Student: The target is a galectin, a sugar-binding protein, from perching birds. Where does this minibinder sit on it?

Target: MTPTIKKPKAQKDQREAARSMEGNIEILNLNMKPGNTLKVKGKISADTVGFSINLGCSSRDLALHFNPRFNESVIVCNSKCSDFWQTEHRDHHLPFFRGCTVKFFIEMLSDKFRVKLPDGHEVCFPNRHGYHNINYISIVGGLKIISFKMT

Starting binder: EEFKFKRDDGAYVYEYGGDFRVPLTVILWPPVANYRVRIPYDPEENDYEIFIEPKTEEELEEEE

Here is the predicted structure of the unmutated complex.
Amino acid sequence: MTPTIKKPKAQKDQREAARSMEGNIEILNLNMKPGNTLKVKGKISADTVGFSINLGCSSRDLALHFNPRFNESVIVCNSKCSDFWQTEHRDHHLPFFRGCTVKFFIEMLSDKFRVKLPDGHEVCFPNRHGYHNINYISIVGGLKIISFKMT
Amino acid sequence: EEFKFKRDDGAYVYEYGGDFRVPLTVILWPPVANYRVRIPYDPEENDYEIFIEPKTEEELEEEE
């Protein structure tokens, strides 16, 4: 009981943040292709543990899961196939700050995704499954989206 | 232009389909159902941007 209560406070904050952030936004039929860049503008919640932006063809099949985590000071990237997560890539350069409005870019290339972070650093992640187009985007967690623009 | 409706599972669906064969669709799930979607077309840029904005108190009351 007692360890669970202390552990639940940390887990409770994480679960409460996830539950308050699981007001999911889904975008269908966007048809993002190699050469396209998605501009993301939003405000990071002051009390979040993180957020994710998910690109693929469904919630079960993701070409890119882009997941800044504040409690771990890391950006986690992964892919998902038939609802199974694959191998994580981790980047410990985290130029996102809770409580701030941010603008960043996700560029799709034929062989990879390139995420340009607010400070100009880039995170690259391979197009493991050879997606020719991205039709599905979801946003989960403590990023309150202001706008999306694809160019 | 924009089409919206509320599904039985509580999600709000916005469709922008005037110029598309398959409509661009934005789905807002609770608790973000208190937001609305605006997709203004910019003819000078020949593109659009998807905005997600808080609903007004009046808009929330009308949906009850």
């Amino acid at each position: 009981m007692t360890p669970t209560i202390k552990k639940p406070k940390a887990q409770k904050d994480q679960r409460e943040a996830a539950r308050s952030m699981e007001g999911n936004i889904e975008i269908l039929n966007l048809n993002m292709k190699p050469g396209n860049t998605l501009k993301v503008k939003g405000k990071i919640s002051a009390d979040t543990v993180g957020f994710s932006i998910n690109l693929g063809c469904s919630s079960r099949d993701l070409a890119l899961h882009f997941n800044p985590r504040f409690n771990e000071s890391v950006i986690v990237c992964n892919s998902k196939c038939s609802d199974f997560w694959q191998t994580e890539h981790r980047d410990h350069h985290l130029p996102f700050f809770r409580g701030c409005t941010v603008k960043f870019f996700i560029e799709m290339l034929s062989d990879k995704f390139r995420v340009k972070l607010p400070d100009g650093h880039e995170v690259c992640f391979p197009n493991r499954h050879g997606y020719h187009n991205i039709n599905y985007i979801s946003i989960v967690g403590g990023l309150k989206i202001i706008s999306f623009k694809m160019t | 232009e924009e089409f919206k409706f509320k599904r039985d599972d509580g999600a709000y669906v916005y469709e922008y389909g005037g110029d598309f064969r398959v409509p661009l669709t934005v789905i807002l799930w609770p608790p973000v159902a208190n937001y609305r979607v605006r997709i203004p077309y910019d003819p000078e840029e020949n593109d659009y941007e998807i905005f997600i904005e808080p609903k007004t108190e009046e808009e929330l009351e009308e949906e009850e």

Tutor: Along two target strands, Asn24 to Leu28 and Lys144 to Thr151, each pairing with a binder strand through backbone hydrogen bonds. All structures and binding outcomes here are computed predictions, not measurements. Each variant mutates the template, the best binder so far, and is compared with it.

Student: What do Val26Ala and Ile27Met do?

Tutor: The variant ranks worse. Binder Val26 originally rests against target Ile27, and binder Ile27 against target Leu28. Both branched side chains favor strands, so replacing them may loosen the pairing, but the variant cannot be placed reliably.

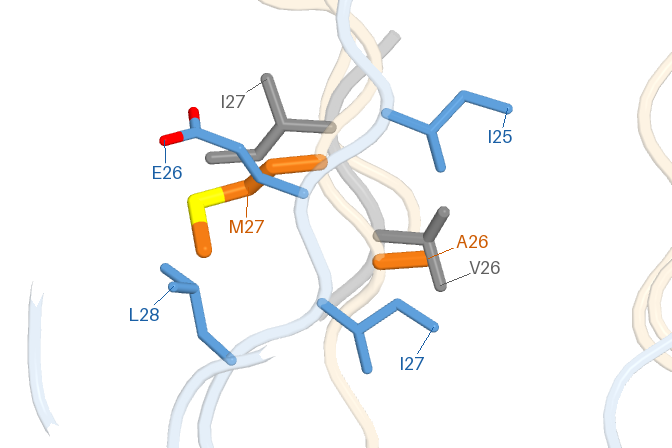
Val26Ala and Ile27Met on the earlier pose by target Ile25 to Leu28, with old side chains gray, new ones orange and target residues blue. Here and below, any dashes link polar atoms that lie close in one sampled model; the text counts only contacts that most of the models share.

Student: And Trp29Ala, Pro30Asn, Pro31Trp and Phe51Trp?

Tutor: Predicted affinity falls sharply. In the template, Trp29 meets target Asn24 and Glu26, Pro31 meets target Gly23, and Phe51 meets target Ser147. The new arrangement is uncertain, and no single mutation can be blamed.

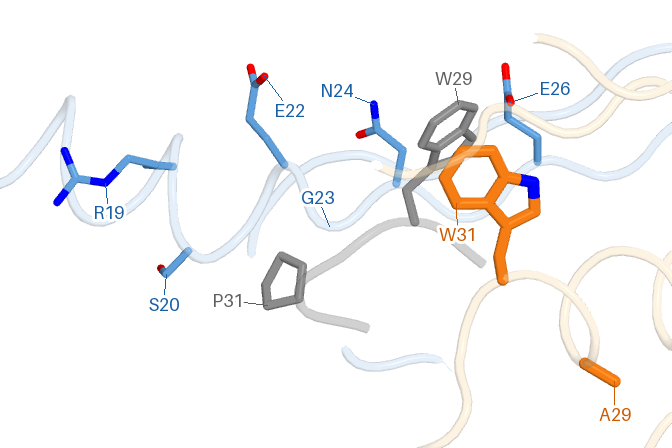
Trp29Ala and Pro31Trp on the earlier pose, near target Gly23, Asn24 and Glu26.

Student: What about Val22Pro?

Tutor: It is predicted to stabilize the complex, and becomes the template. Both residues lie against target Asn29, so contacts don't explain the gain; proline may stiffen the binder's loop.

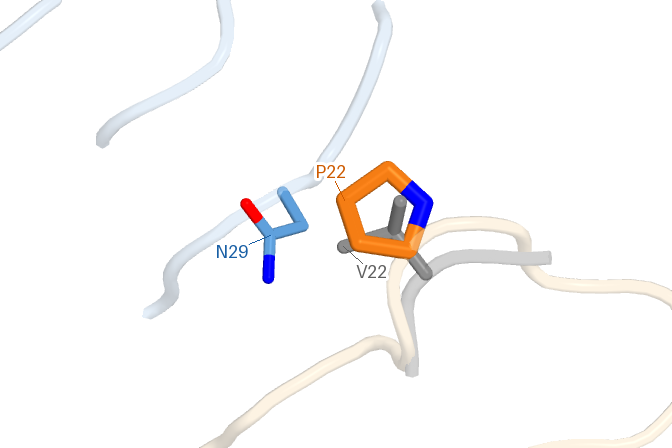
Val22Pro beside target Asn29.

Student: Thr25Ile?

Tutor: Predicted affinity is about unchanged, so the template stays. Either branched residue touches target Leu28 and pairs with its backbone.

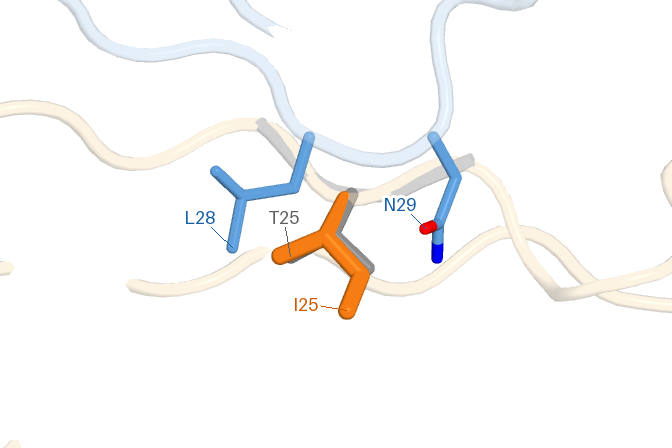
Thr25Ile beside target Leu28 and Asn29.

Student: Pro23Leu with Ile52Leu?

Tutor: The pair is predicted to bind more weakly. Binder position 23 loses its backbone hydrogen bond to target Asn29. Binder Leu52 still reaches target Ile145, but gives up target Ile25 and the backbone bond to Ile146. Either mutation could be responsible.

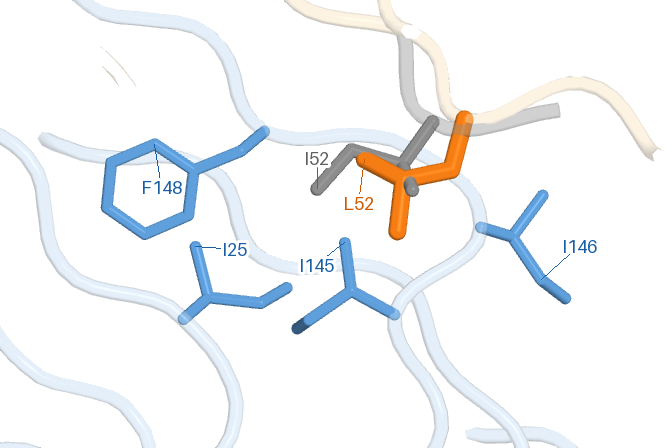
Ile52Leu among target Ile25, Ile145, Ile146 and Phe148.

Student: Pro22Tyr with Ile52Trp?

Tutor: This ranks worse. Binder Tyr22 only grazes target Asn29. Binder Trp52 extends to target Ser147 and Phe148 but loses the backbone bond to Ile146, suggesting that extra bulk disturbs strand pairing.

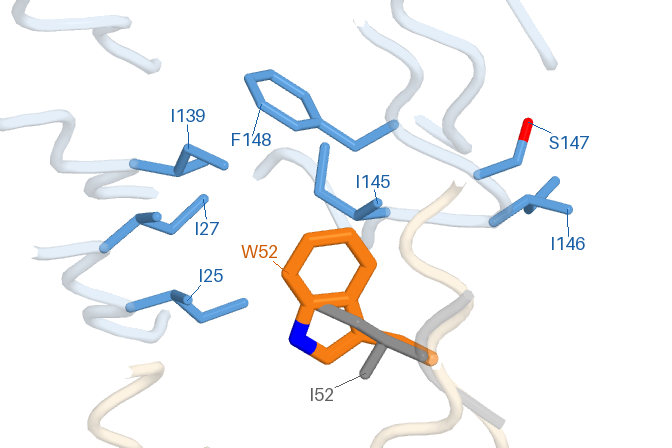
Ile52Trp among target Ile25 and Ile145 to Phe148.

Student: What happens with Val26Lys?

Tutor: It is predicted to destabilize the complex greatly. Valine's contact with target Ile27 gives way to an uncertain placement. A long, charged side chain probably fits poorly against that nonpolar surface.

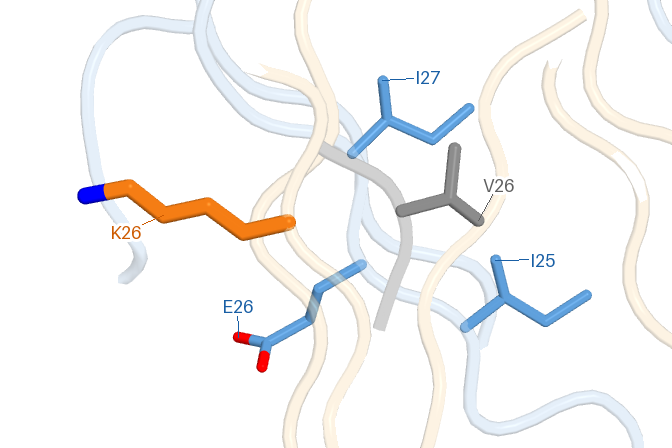
Val26Lys on the earlier pose, by target Ile25, Glu26 and Ile27.

Student: Tyr48Gln and Glu49Ile?

Tutor: Predicted affinity falls. Binder Tyr48 hydrogen-bonds to the backbones of target Leu30 and Met150, and binder Glu49 to target Ser147; their replacements merely brush Met150. The binder shifts and its Ile50 unpairs from target Phe148, so these residues may help align the strand.

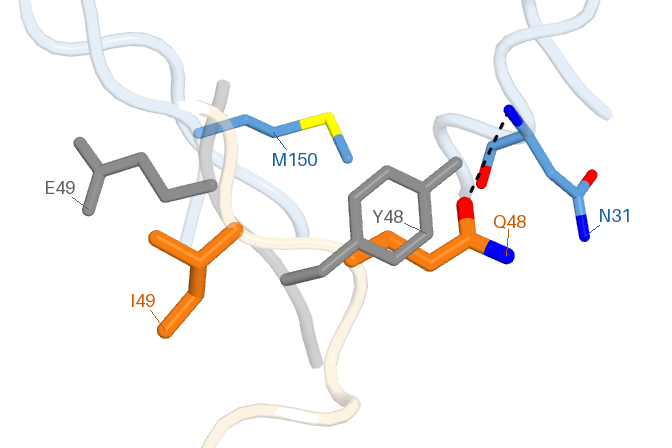
Tyr48Gln and Glu49Ile near target Asn31 and Met150, with the old binder laid onto the new pose.

Student: Leu28Gln?

Tutor: That ranks far worse. Binder Leu28 nestles against target Ile25, whereas polar glutamine hardly reaches it, and neighboring contacts disappear too. This hydrophobic contact appears to support the interface.

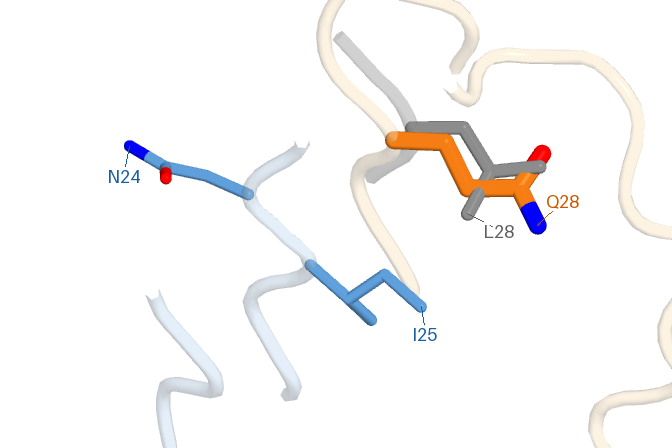
Leu28Gln beside target Asn24 and Ile25.

Student: Trp29His with Ile50Gln?

Tutor: The variant is less likely to bind, by the model. Histidine preserves the bonds to target Asn24 and Glu26, but binder positions 50 and 52 lose their backbone bonds to target Phe148 and Ile146. That points toward Ile50Gln without isolating it.

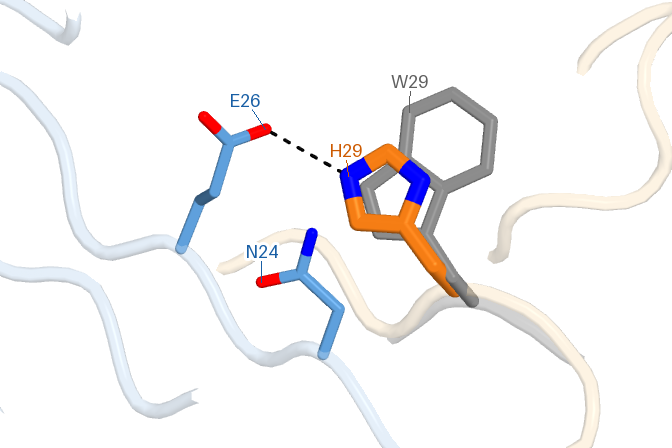
Trp29His beside target Asn24 and Glu26.

Student: And Trp29Lys?

Tutor: It ranks about the same and isn't kept. Lysine retains the backbone bond to target Asn24 and forms a salt bridge with target Glu26, so the aromatic ring seems dispensable.

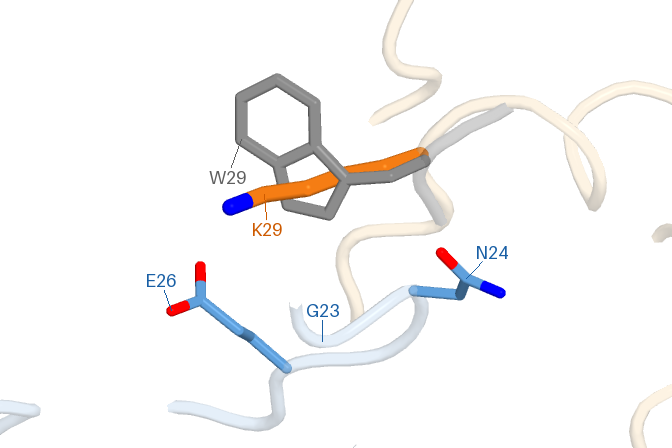
Trp29Lys by target Gly23, Asn24 and Glu26.

Student: Val32Glu with Leu60Lys?

Tutor: Predicted affinity rises, and both enter the template. Where valine scarcely meets the target, binder Glu32 lies against target Asn24 and forms a salt bridge with target Lys144. That charge pairing is the likelier cause, since position 60, in the binder's helix, makes no lasting contact, but neither mutation appears alone.

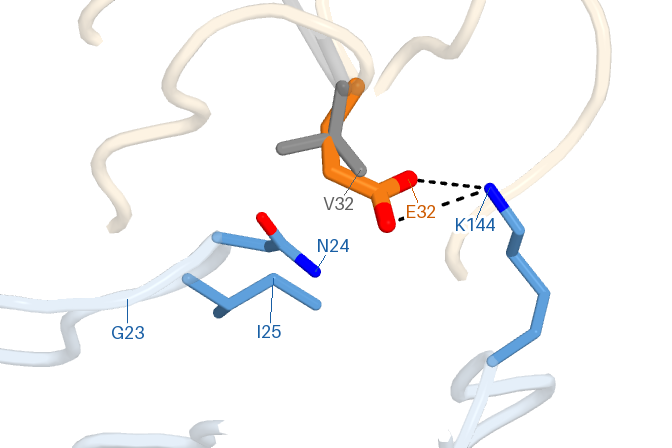
Val32Glu near target Asn24 and Lys144.

Student: Pro23His, Thr25Ile, Glu32Ala and Ile52Thr?

Tutor: Together they are predicted to bind much more weakly. The binder loses its hydrogen bond to target Asn29 and its salt bridge to target Lys144. Binder Thr52 keeps the backbone pairing but not the hydrophobic packing against target Ile25 and Ile145. These losses may add up.

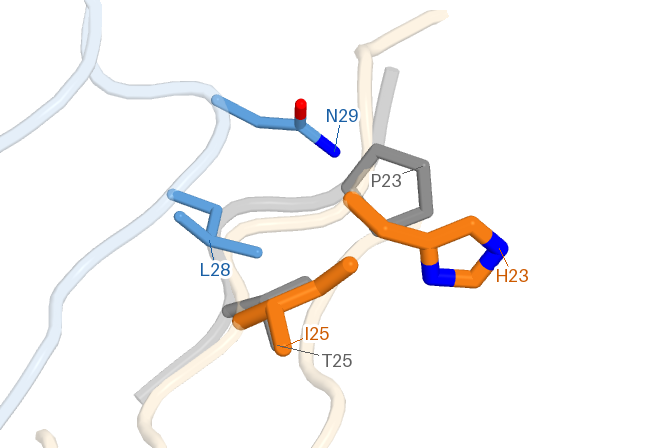
Pro23His and Thr25Ile by target Leu28 and Asn29.

Student: Thr25Ile, Glu32Val, Ala33Pro and Glu44Asp?

Tutor: They are predicted to destabilize the complex. Binder position 25 keeps its contacts, while 33 and 44 have no steady ones. Plausible causes are the lost salt bridge to target Lys144 and binder Trp29's lost hydrogen bond to target Glu26.

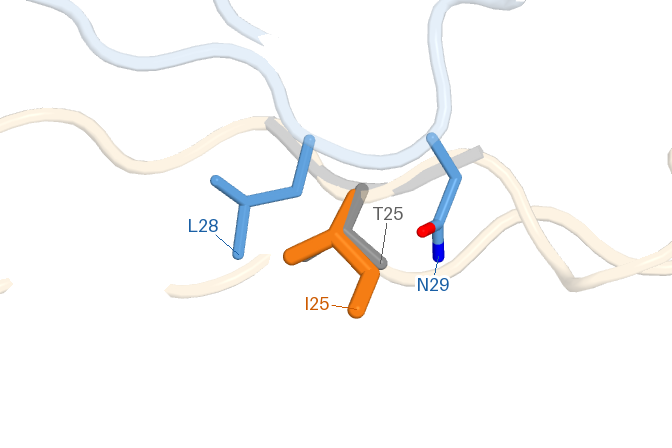
Thr25Ile near target Leu28 and Asn29.

Student: Thr25Trp with Val26Ser?

Tutor: The model makes binding far less likely. The original residues lean on target Leu28 and Ile27, and no dependable arrangement emerges for their replacements. A bulky ring beside a small polar residue may suit this strand poorly.

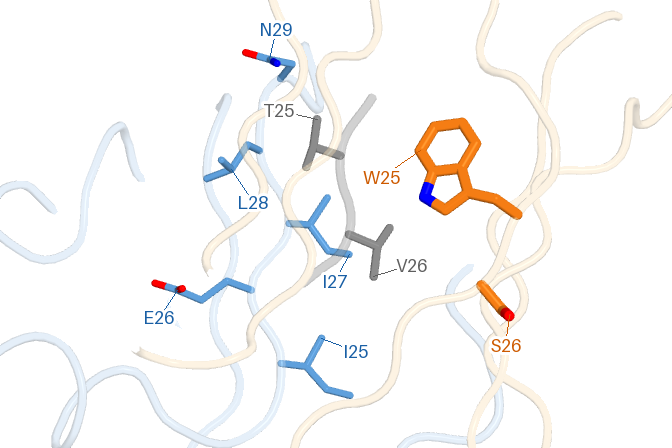
Thr25Trp and Val26Ser on the earlier pose, along target Ile25 to Asn29.

Student: Thr25Ile, Trp29His, Pro30Asp and Val37Ala?

Tutor: This variant is predicted to bind more tightly, and all four carry forward. Binder His29 keeps the bonds to target Asn24 and Glu26 and touches Gly23 instead of Arg19. Binder Ile25 keeps threonine's contacts, while Asp30 and Ala37 make no steady ones. Binder Leu24 moves from target Leu30 to target Ile27, which binder Val26 releases. None of this clearly explains the gain.

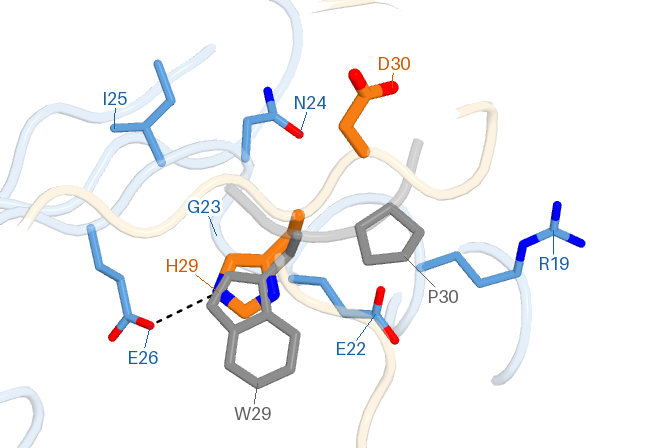
Trp29His and Pro30Asp near target Arg19, Gly23, Asn24 and Glu26.

Student: Arg21Asp with Tyr48Phe?

Tutor: The ranking hardly moves, so the template stays. Binder position 21 has no steady target contact. Phenylalanine loses the hydrogen bond to target Leu30 but keeps the packing and backbone bond with target Met150, suggesting the ring matters more than the hydroxyl.

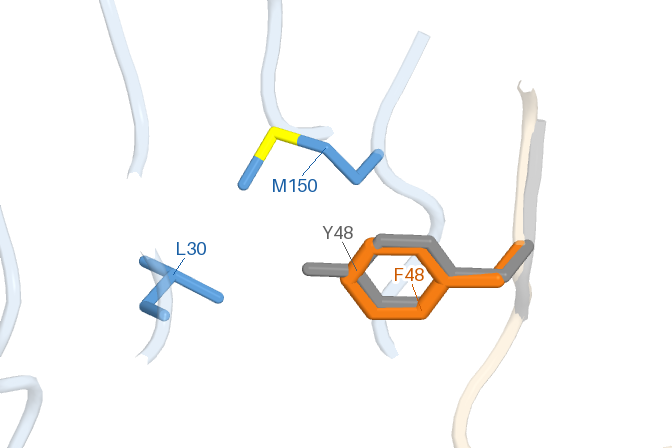
Tyr48Phe beside target Leu30 and Met150.

Student: Which design is best overall?

Tutor: The one carrying Val22Pro, Thr25Ile, Trp29His, Pro30Asp, Val32Glu, Val37Ala and Leu60Lys. It ranks far better than the start, with a confidently predicted interface.

Final binder: EEFKFKRDDGAYVYEYGGDFRPPLIVILHDPEANYRARIPYDPEENDYEIFIEPKTEEEKEEEE

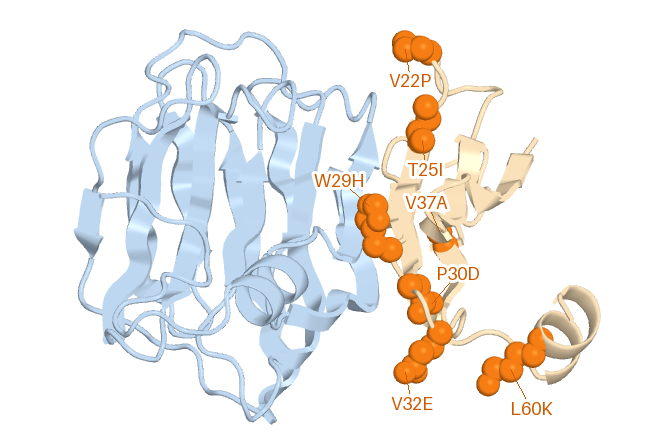
The final complex, target pale blue and binder pale orange, with side chains that differ from the start as orange spheres.

Student: So what does this target want from a binder?

Tutor: The predictions favor backbone pairing along both target strands, through binder positions 25, 27 and 29 on one side and 48, 50 and 52 on the other. Hydrophobic side chains appear to support it, especially binder Leu28 and Ile52 against target Ile25. They also favor keeping the binder's Val26, Ile27, Glu49 and Ile50, with threonine or isoleucine at 25 and an aromatic ring at 48, though much of that evidence comes from combined mutations.

In the binder's loops, they favor proline at 22 and probably 23, a hydrogen-bond donor or positive charge at 29 facing target Glu26, and probably glutamate at 32 facing target Lys144. Avoid polar or charged replacements at binder positions 26 and 28, and changes at 50 or 52 that sacrifice backbone pairing or hydrophobic packing.